The target is a lysozyme from Acinetobacter, or possibly one domain of it. The binder, a nanobody, meets it at a site made of helices, short strands and loops, chiefly one stretch of chain near the N-terminus and another near the C-terminus.

Target sequence: MQNKTKLCVGAIGGILAVSIGGVQWTQEREGTVLKPYYDSGRVATVGTGTTVYPNGQKVKITDPPITKKQATEFLQYHMKGDSTVLNQSLKGVKLSQDEYDVYADFVYQYGRNTWLRSSMLRNLKQAKYVQACNSLLLYKYITKHGKKVDCSIATNKCSGVWKWQVKRNKKCLEAQ

Starting nanobody: EVQLVESGGGLVQAGGSLRLSCVASGIDISNDVMAWYRQPPGNERDWVATITSVGTYYADSVKGRFTVSRDNAKNTLYLQMNSLEPEDTATYYCWDKDNGIWGQGTLVTVSS

Modelled complex:
């Protein structure tokens, strides 16, 4: 279902949080692992990228497995916190639900500080919605051995990062 | 062109073995968090196994029977499945967490 109606972000009667479909979209990208494991940075992780439980405790490698329902609940809790930052930054801006969900997914992956400094946010505050969608394509780099690597270049072997930015851009444009 | 391509699925008798492969292109999987998932007919996709740079992790239902591994030189993830049961019948998917991509799946059918 596409929701193209633009509503005030952070206001009664408007958009306050990521939709159920938006949570599912992020969950599909992040995958779900039901037993604690160490990621590449040796951080204990479970569920859909959870490193800290809703009760504030860090995930421990020795913690028992979780259920799929718990993984979804932990993700929803995290994204609810992200929505506080999104809603404050987008005060006075109107978005469709699909636009909001795309930007929520971006914040989950890239962090709240990156969002607050982003050209997407600047363009949205000027009602430049298409330009904001296209600004997502600027976030195509990773750091490898202290160097910035462009993932839109196939020989750099990180094209999955680029592929997801293209997906965000497409969904954002379709929501206009 | 970024993709994960699974192969090695097929029909096998209960108690048998299969080795699934997942060949990656457009990404380097060497240090990524990679996983296998499976989707039984008419059911949700279930986590099977994860490999990271520091270890391997398994769902309780497959522990001791399945082994996840990878060959960095071939940019390929593997799932060795032993002592197969009819309940292992599913489409098996390869997943790369760091790149956020899924393969298209390979069907495994375990007959009694």
């Amino acid at each position: 279902m596409q929701n193209k109606t633009k509503l005030c972000v952070g206001a009664i009667g408007g958009i306050l949080a990521v939709s159920i479909g938006g949570v599912q979209w992020t969950q599909e990208r992040e995958g779900t692992v039901l037993k604690p494991y160490y990621d590449s940075g040796r951080v204990a992780t479970v569920g859909t990228g959870t490193t800290v439980y809703p009760n504030g405790q860090k995930v421990k490698i020795t913690d028992p497995p979780i259920t799929k329902k718990q993984a979804t609940e932990f993700l929803q809790y995290h994204m609810k916190g992200d929505s506080t930052v999104l809603n404050q930054s987008l005060k006075g801006v109107k978005l469709s639900q699909d636009e909001y969900d795309v930007y929520a997914d971006f914040v989950y992956q890239y962090g709240r500080n990156t969002w607050l400094r982003s050209s997407m946010l600047r363009n949205l505050k000027q009602a430049k919605y298409v330009q904001a969608c296209n600004s997502l394509l600027l976030y195509k780099y990773i750091t490898k051995h202290g160097k910035k690597v462009d993932c839109s270049i196939a020989t750099n072997k990180c094209s999955g990062v680029w592929k997801w930015q293209v997906k965000r851009n497409k969904k954002c444009l379709e929501a206009q | 062109e970024v993709q994960l391509v699974e192969s090695g699925g097929g029909l096998v008798q209960a108690g048998g073995s299969l080795r699934l492969s997942c060949v990656a292109s457009g990404i380097d999987i060497s240090n990524d968090v990679m996983a296998w998932y499976r989707q039984p007919p008419g059911n949700e996709r279930d986590w099977v196994a994860t490999i990271t740079s520091v270890g391997t992790y398994y769902a309780d239902s497959v522990k001791g029977r399945f082994t996840v591994s990878r060959d960095n030189a071939k940019n390929t993830l593997y799932l060795q499945m032993n002592s197969l049961e009819p309940e292992d019948t599913a489409t098996y998917y390869c997943w790369d967490k760091d790149n956020g991509i899924w393969g298209q799946g390979t069907l495994v059918t375990v007959s009694s």

Every structure and every statement about binding here comes from computation, not measurement. Residues are numbered sequentially along each chain, not by an antibody scheme. Each variant is made from the best design so far and compared with it, and all swaps are in the nanobody.

## Variant 1: positions 58 and 99

The pair p.Tyr58Ala/p.Asn99Phe is predicted to bind more weakly. Tyr58, in CDR2, hydrogen-bonds through its backbone to target Lys35. Asn99, in CDR3, rests against target Gly160 and bonds to its backbone, a bond that phenylalanine's side chain cannot make. That loss may matter, but the variant has no reliable modelled placement, and the swaps cannot be separated. Both are dropped.

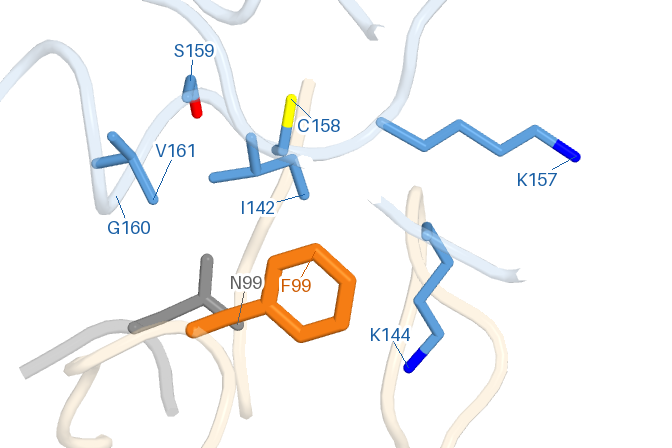
The p.Asn99Phe swap near target Cys158, Gly160 and Val161, with the old side chain gray, the new one orange and target residues blue. Throughout, dashed lines are the polar contacts of just the one model drawn; the description keeps to bonds found in a majority of the models.

## Variant 2: position 100

With p.Gly100Glu, the nanobody is predicted to bind more weakly. Gly100, in CDR3, makes a backbone hydrogen bond to target Trp164. No dependable complex emerges for glutamate, although a negative charge near target Glu30 is a plausible liability. Glycine stays.

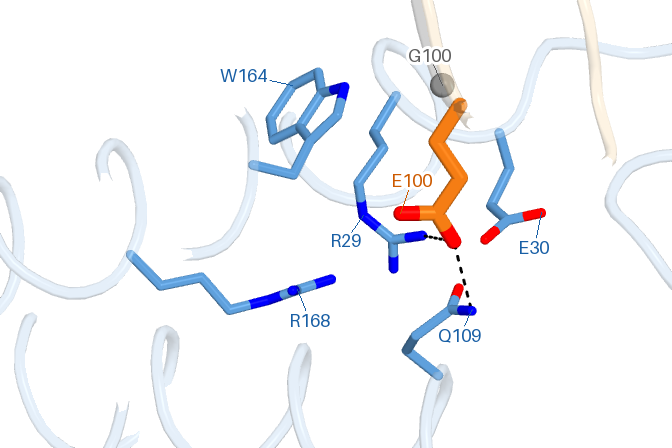
The p.Gly100Glu swap among target Arg29, Glu30 and Trp164.

## Variant 3: positions 32 and 33

Combining p.Asp32Leu/p.Val33Ile in CDR1 gives a design predicted to bind far more weakly. Asp32 only grazes target Ser40, while Val33 sits against target Tyr37 and Asp39. Isoleucine might crowd that spot, or losing the aspartate might disturb the loop. The variant's placement is too uncertain to say, and neither swap is kept.

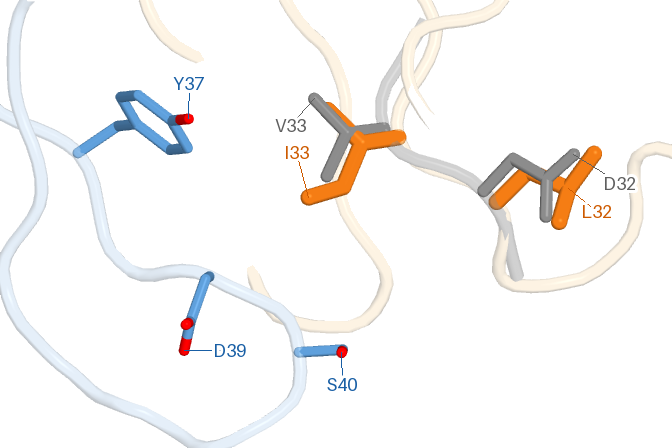
The p.Asp32Leu/p.Val33Ile swaps beside target Tyr37, Asp39 and Ser40.

## Variant 4: position 58

After p.Tyr58Phe, the nanobody is predicted to bind about as tightly as before. Phenylalanine makes the same backbone hydrogen bond to target Lys35, so the tyrosine hydroxyl appears dispensable. With nothing gained, Tyr58 remains.

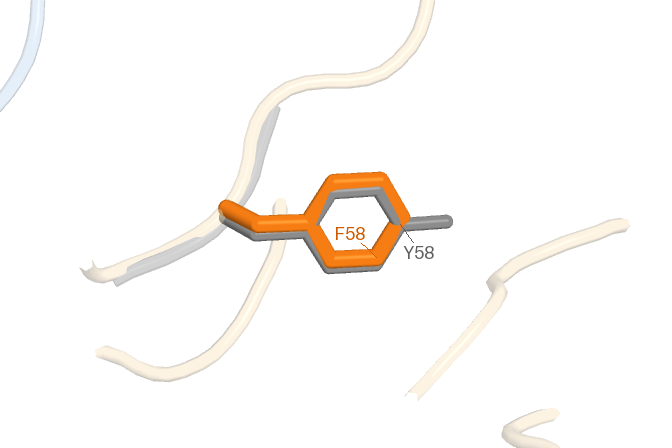
The p.Tyr58Phe swap, with no target residue close enough to be drawn.

## Variant 5: positions 27 and 52

The variant p.Ile27Leu/p.Thr52Asn is predicted to bind more weakly. Ile27, in CDR1, leans on target Cys158. Thr52, in CDR2, touches target Tyr37 and hydrogen-bonds to the backbone of target Tyr38. Both swaps remove branching next to the backbone, which could spoil a close fit, but no trustworthy model of the complex shows this. The original residues stay.

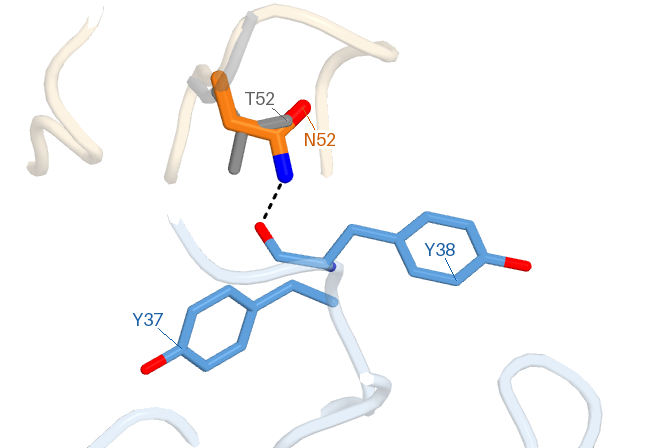
The p.Thr52Asn swap next to target Tyr37 and Tyr38.

## Variant 6: positions 27 and 100

A nanobody carrying p.Ile27Ala/p.Gly100Lys is predicted to bind more weakly. Alanine offers target Cys158 much less hydrophobic surface than isoleucine does. Lysine puts a long, charged chain where glycine bonds to target Trp164, close to target Arg29. Either could be costly, and the binding geometry is unresolved. The starting nanobody is still the best design so far.

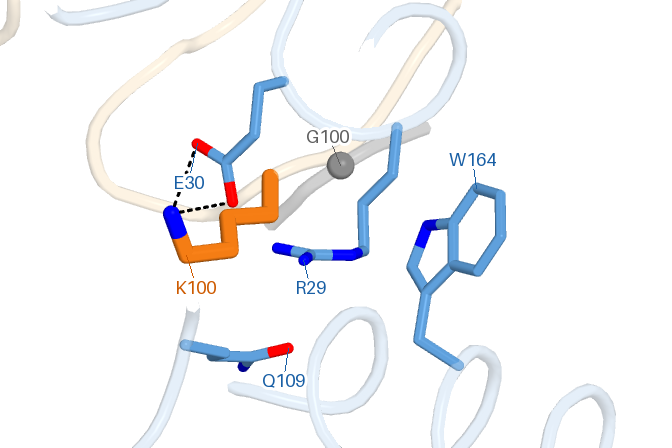
The p.Gly100Lys swap near target Arg29, Glu30 and Trp164.

## Variant 7: positions 26 and 31

With p.Gly26Tyr/p.Asn31Gly, both in CDR1, the design is predicted to bind more tightly. Tyr26 keeps glycine's backbone hydrogen bonding to target Ser159 and lays its ring against target Ala154. Gly31 preserves the backbone bond that asparagine made to target Ser40, and framework Val2 gains contact with target Lys163. The added nonpolar contact is a plausible cause, though neither swap is tested alone. Both carry forward.

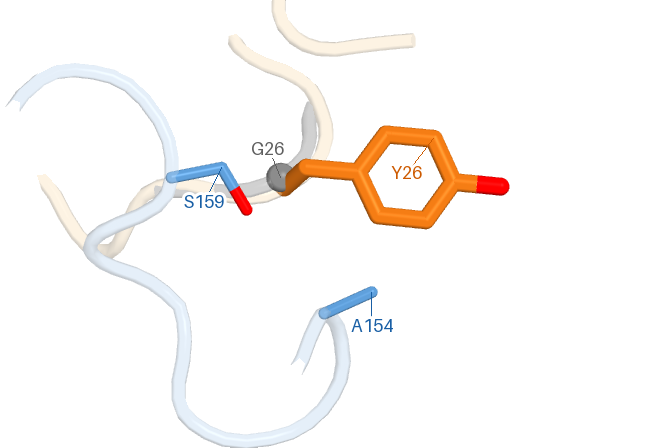
The p.Gly26Tyr swap with target Ala154 and Ser159.

## Variant 8: position 100

The design bearing p.Gly100Pro is predicted to bind more tightly. Glycine's backbone bond to target Trp164 gives way to contact between the proline ring and target Arg29. Proline is compact and uncharged, unlike the glutamate and lysine tried here, and it restricts the backbone. It may therefore add contact while steadying CDR3. Pro100 joins the best design so far.

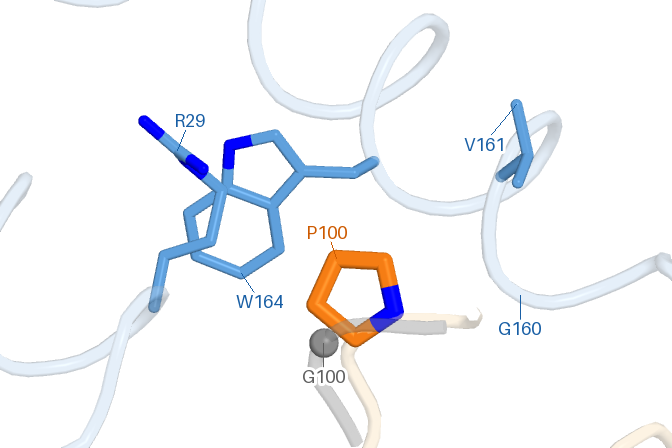
The p.Gly100Pro swap with target Arg29, Gly160 and Trp164.

## Variant 9: position 95

Introducing p.Trp95His in CDR3 yields a nanobody predicted to bind more tightly. Tryptophan lies against target Glu30 and Gly31, whereas the smaller histidine hydrogen-bonds to the backbone of target Arg29. Nanobody Lys97, which forms a salt bridge with target Glu30, now also bonds to that residue's backbone. This patch seems to reward well-placed polar groups over bulk. His95 is retained.

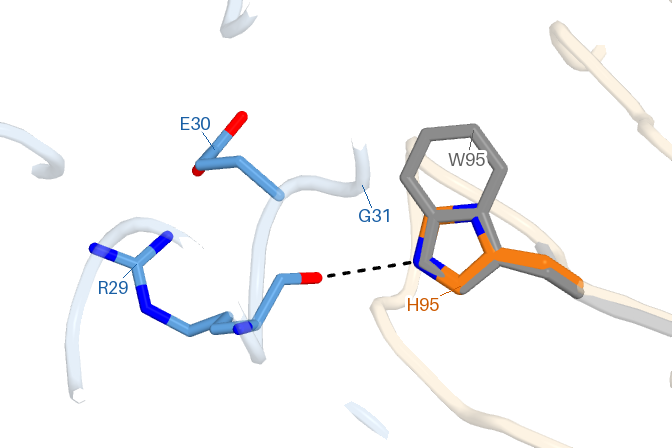
The p.Trp95His swap beside target Arg29, Glu30 and Gly31.

## Variant 10: positions 53 and 95

The combination p.Ser53Leu/p.His95Tyr is predicted to bind far more weakly. Ser53, in CDR2, only brushes target Ser40, and His95 bonds to the backbone of target Arg29. Tyrosine's hydroxyl may reach too far to reproduce that bond, but leucine could also be responsible, and the complex cannot be modelled reliably. Both swaps are discarded.

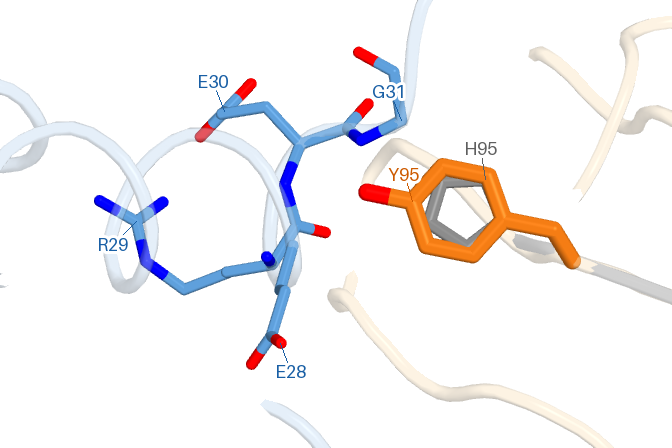
The p.His95Tyr swap laid onto the earlier design's pose, near target Arg29, Glu30 and Gly31.

## Variant 11: positions 31 and 100

When p.Gly31Asn/p.Pro100Asn is applied, the nanobody is predicted to bind far more weakly. Asn31 restores the backbone bond to target Ser40, which Gly31 by now only skims. Asn100 keeps proline's contact with target Arg29 and adds a backbone bond to target Trp164.

Yet nanobody Tyr26 loses its hold on target Ala154 and Ser159. The local gains apparently fail to offset this loss elsewhere, and which swap causes it is unclear. Gly31 and Pro100 stay.

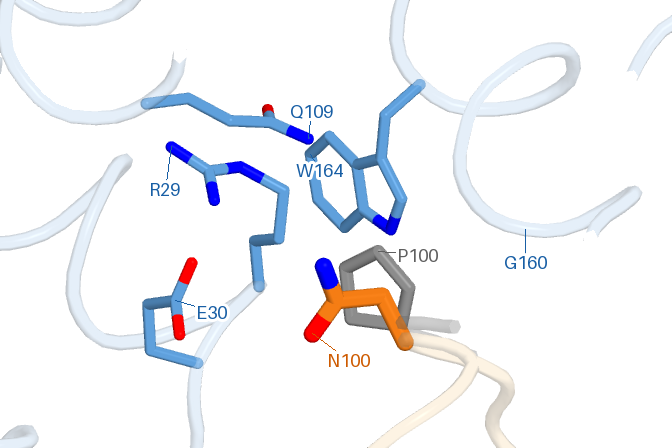
The p.Pro100Asn swap among target Arg29, Gly160 and Trp164.

## Variant 12: position 33

On its own, p.Val33Met gives a design predicted to bind far more weakly. Valine touches both target Tyr37 and Asp39, while methionine keeps only Tyr37. The spot probably suits a short, compact side chain, a reading consistent with the earlier variant containing isoleucine. Val33 is kept.

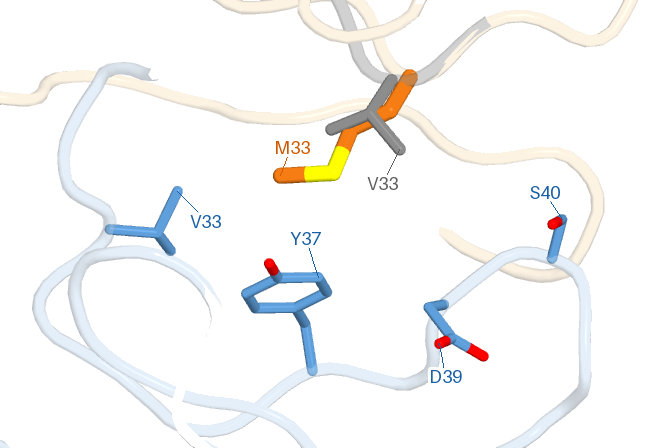
The p.Val33Met swap near target Tyr37, Asp39 and Ser40.

## Variant 13: position 95

The p.His95Glu variant is predicted to bind far more weakly. Histidine can donate a hydrogen bond to the backbone of target Arg29. Charged glutamate cannot, and it would sit near the like charges of target Glu28 and Glu30. This explanation is an inference, since the variant finds no convincing placement. His95 remains.

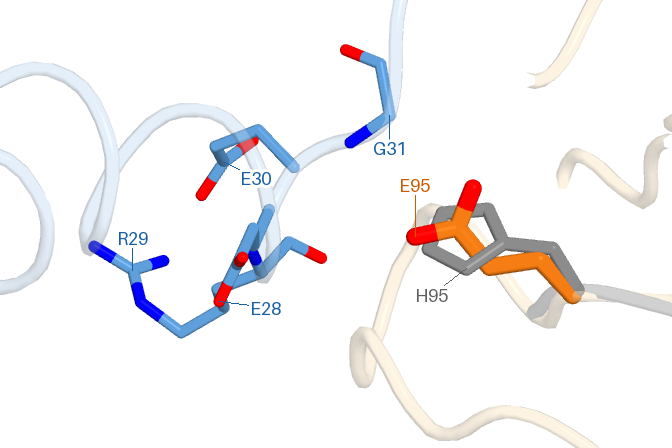
The p.His95Glu swap laid onto the earlier design's pose, near target Glu28, Arg29 and Glu30.

## Variant 14: positions 26 and 54

With p.Tyr26Trp/p.Val54Tyr, the nanobody is predicted to bind more tightly. Trp26 keeps the backbone bonding to target Ser159 and extends the ring's contact from target Ala154 to Thr155. In CDR2, Tyr54 retains valine's contacts with target Tyr38 and Arg42 and also reaches Asp39.

Elsewhere, nanobody Ile27 regains contact with target Cys158, and framework Arg45 forms a salt bridge with target Glu28. The larger rings seem to cover more surface without disrupting the fit, though their separate shares are unknown. This becomes the best design so far.

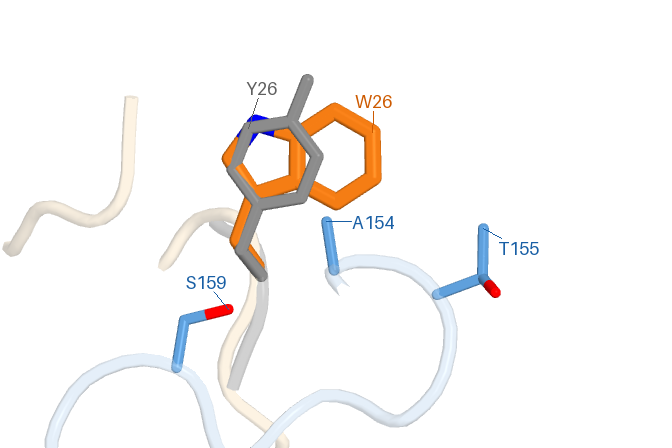
The p.Tyr26Trp swap with target Ala154, Thr155 and Ser159.

## Variant 15: positions 26 and 99

The pair p.Trp26Glu/p.Asn99Tyr is predicted to bind far more weakly. Glu26 gives up tryptophan's contacts with target Ala154, Thr155 and Ser159, and only grazes Lys157. Tyr99 keeps contact with target Cys158 and Gly160, adds Lys157, and exchanges asparagine's backbone bond to Val161 for a bond to the Cys158 backbone.

Nanobody Asp98 gains a hydrogen bond to target Ser40, but Val2, Ile27 and Asp28 lose interactions with target Lys163, Cys158 and Lys157, respectively. CDR1 appears to come loose, although the blame cannot be assigned to one swap. Neither is adopted.

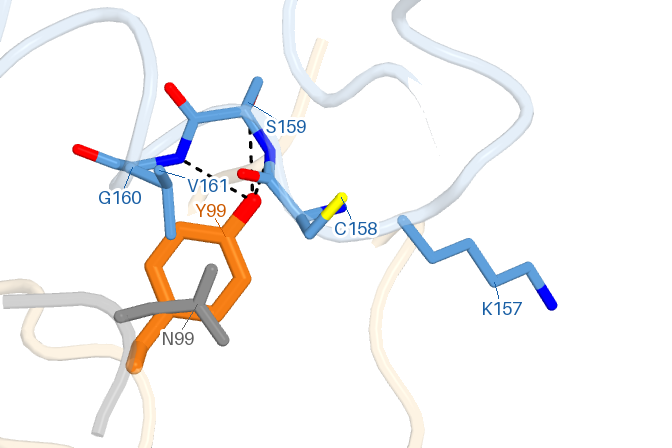
The p.Asn99Tyr swap along target Lys157, Cys158, Gly160 and Val161.

## The resulting design

The best design overall is variant 14, which differs from the start by p.Gly26Trp/p.Asn31Gly/p.Val54Tyr/p.Trp95His/p.Gly100Pro. It is predicted to bind far more tightly than the starting nanobody, and its interface is modelled with confidence.

Final nanobody: EVQLVESGGGLVQAGGSLRLSCVASWIDISGDVMAWYRQPPGNERDWVATITSYGTYYADSVKGRFTVSRDNAKNTLYLQMNSLEPEDTATYYCHDKDNPIWGQGTLVTVSS

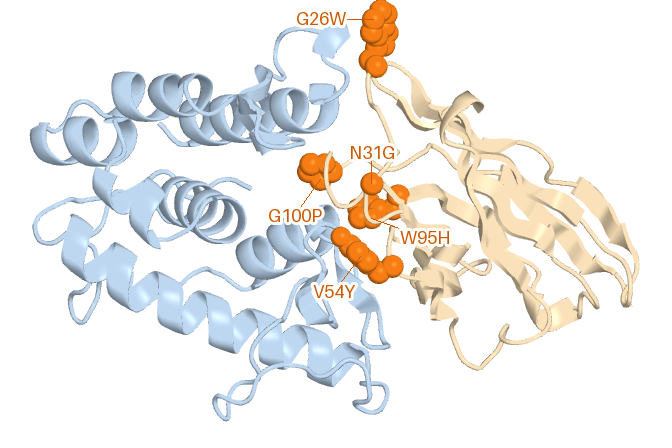
The whole final complex, with the target pale blue, the nanobody pale orange and the side chains that differ from the start as orange spheres.

## What this target wants

The predictions favor a large aromatic residue at nanobody position 26, covering target Ala154 and Thr155 while its backbone bonds to Ser159. They also favor an aromatic at position 54, against target Tyr38, Asp39 and Arg42, and glycine at 31. All these preferences come from paired swaps.

Single swaps give firmer evidence for compact side chains elsewhere: valine at 33 against target Tyr37 and Asp39, histidine at 95 bonding to the target's Arg29 backbone, and proline at 100 against target Arg29 and Trp164. Position 58 contributes through its backbone and accepts tyrosine or phenylalanine.

Nanobody Ile27, Thr52 and Asn99 are best left in place, though they are only ever changed alongside other residues. The modelled interface also rests on untested positions. These include nanobody Trp47 against target Val33, Leu34 and Lys35, and salt bridges from nanobody Lys97 to target Glu30, Glu44 and Asp46 to target Lys68, and Asp60 to target Lys35.

The predictions argue against glutamate at 95 or 100, methionine at 33, and any change that gains a local contact while pulling CDR1 away from the target around Ser159.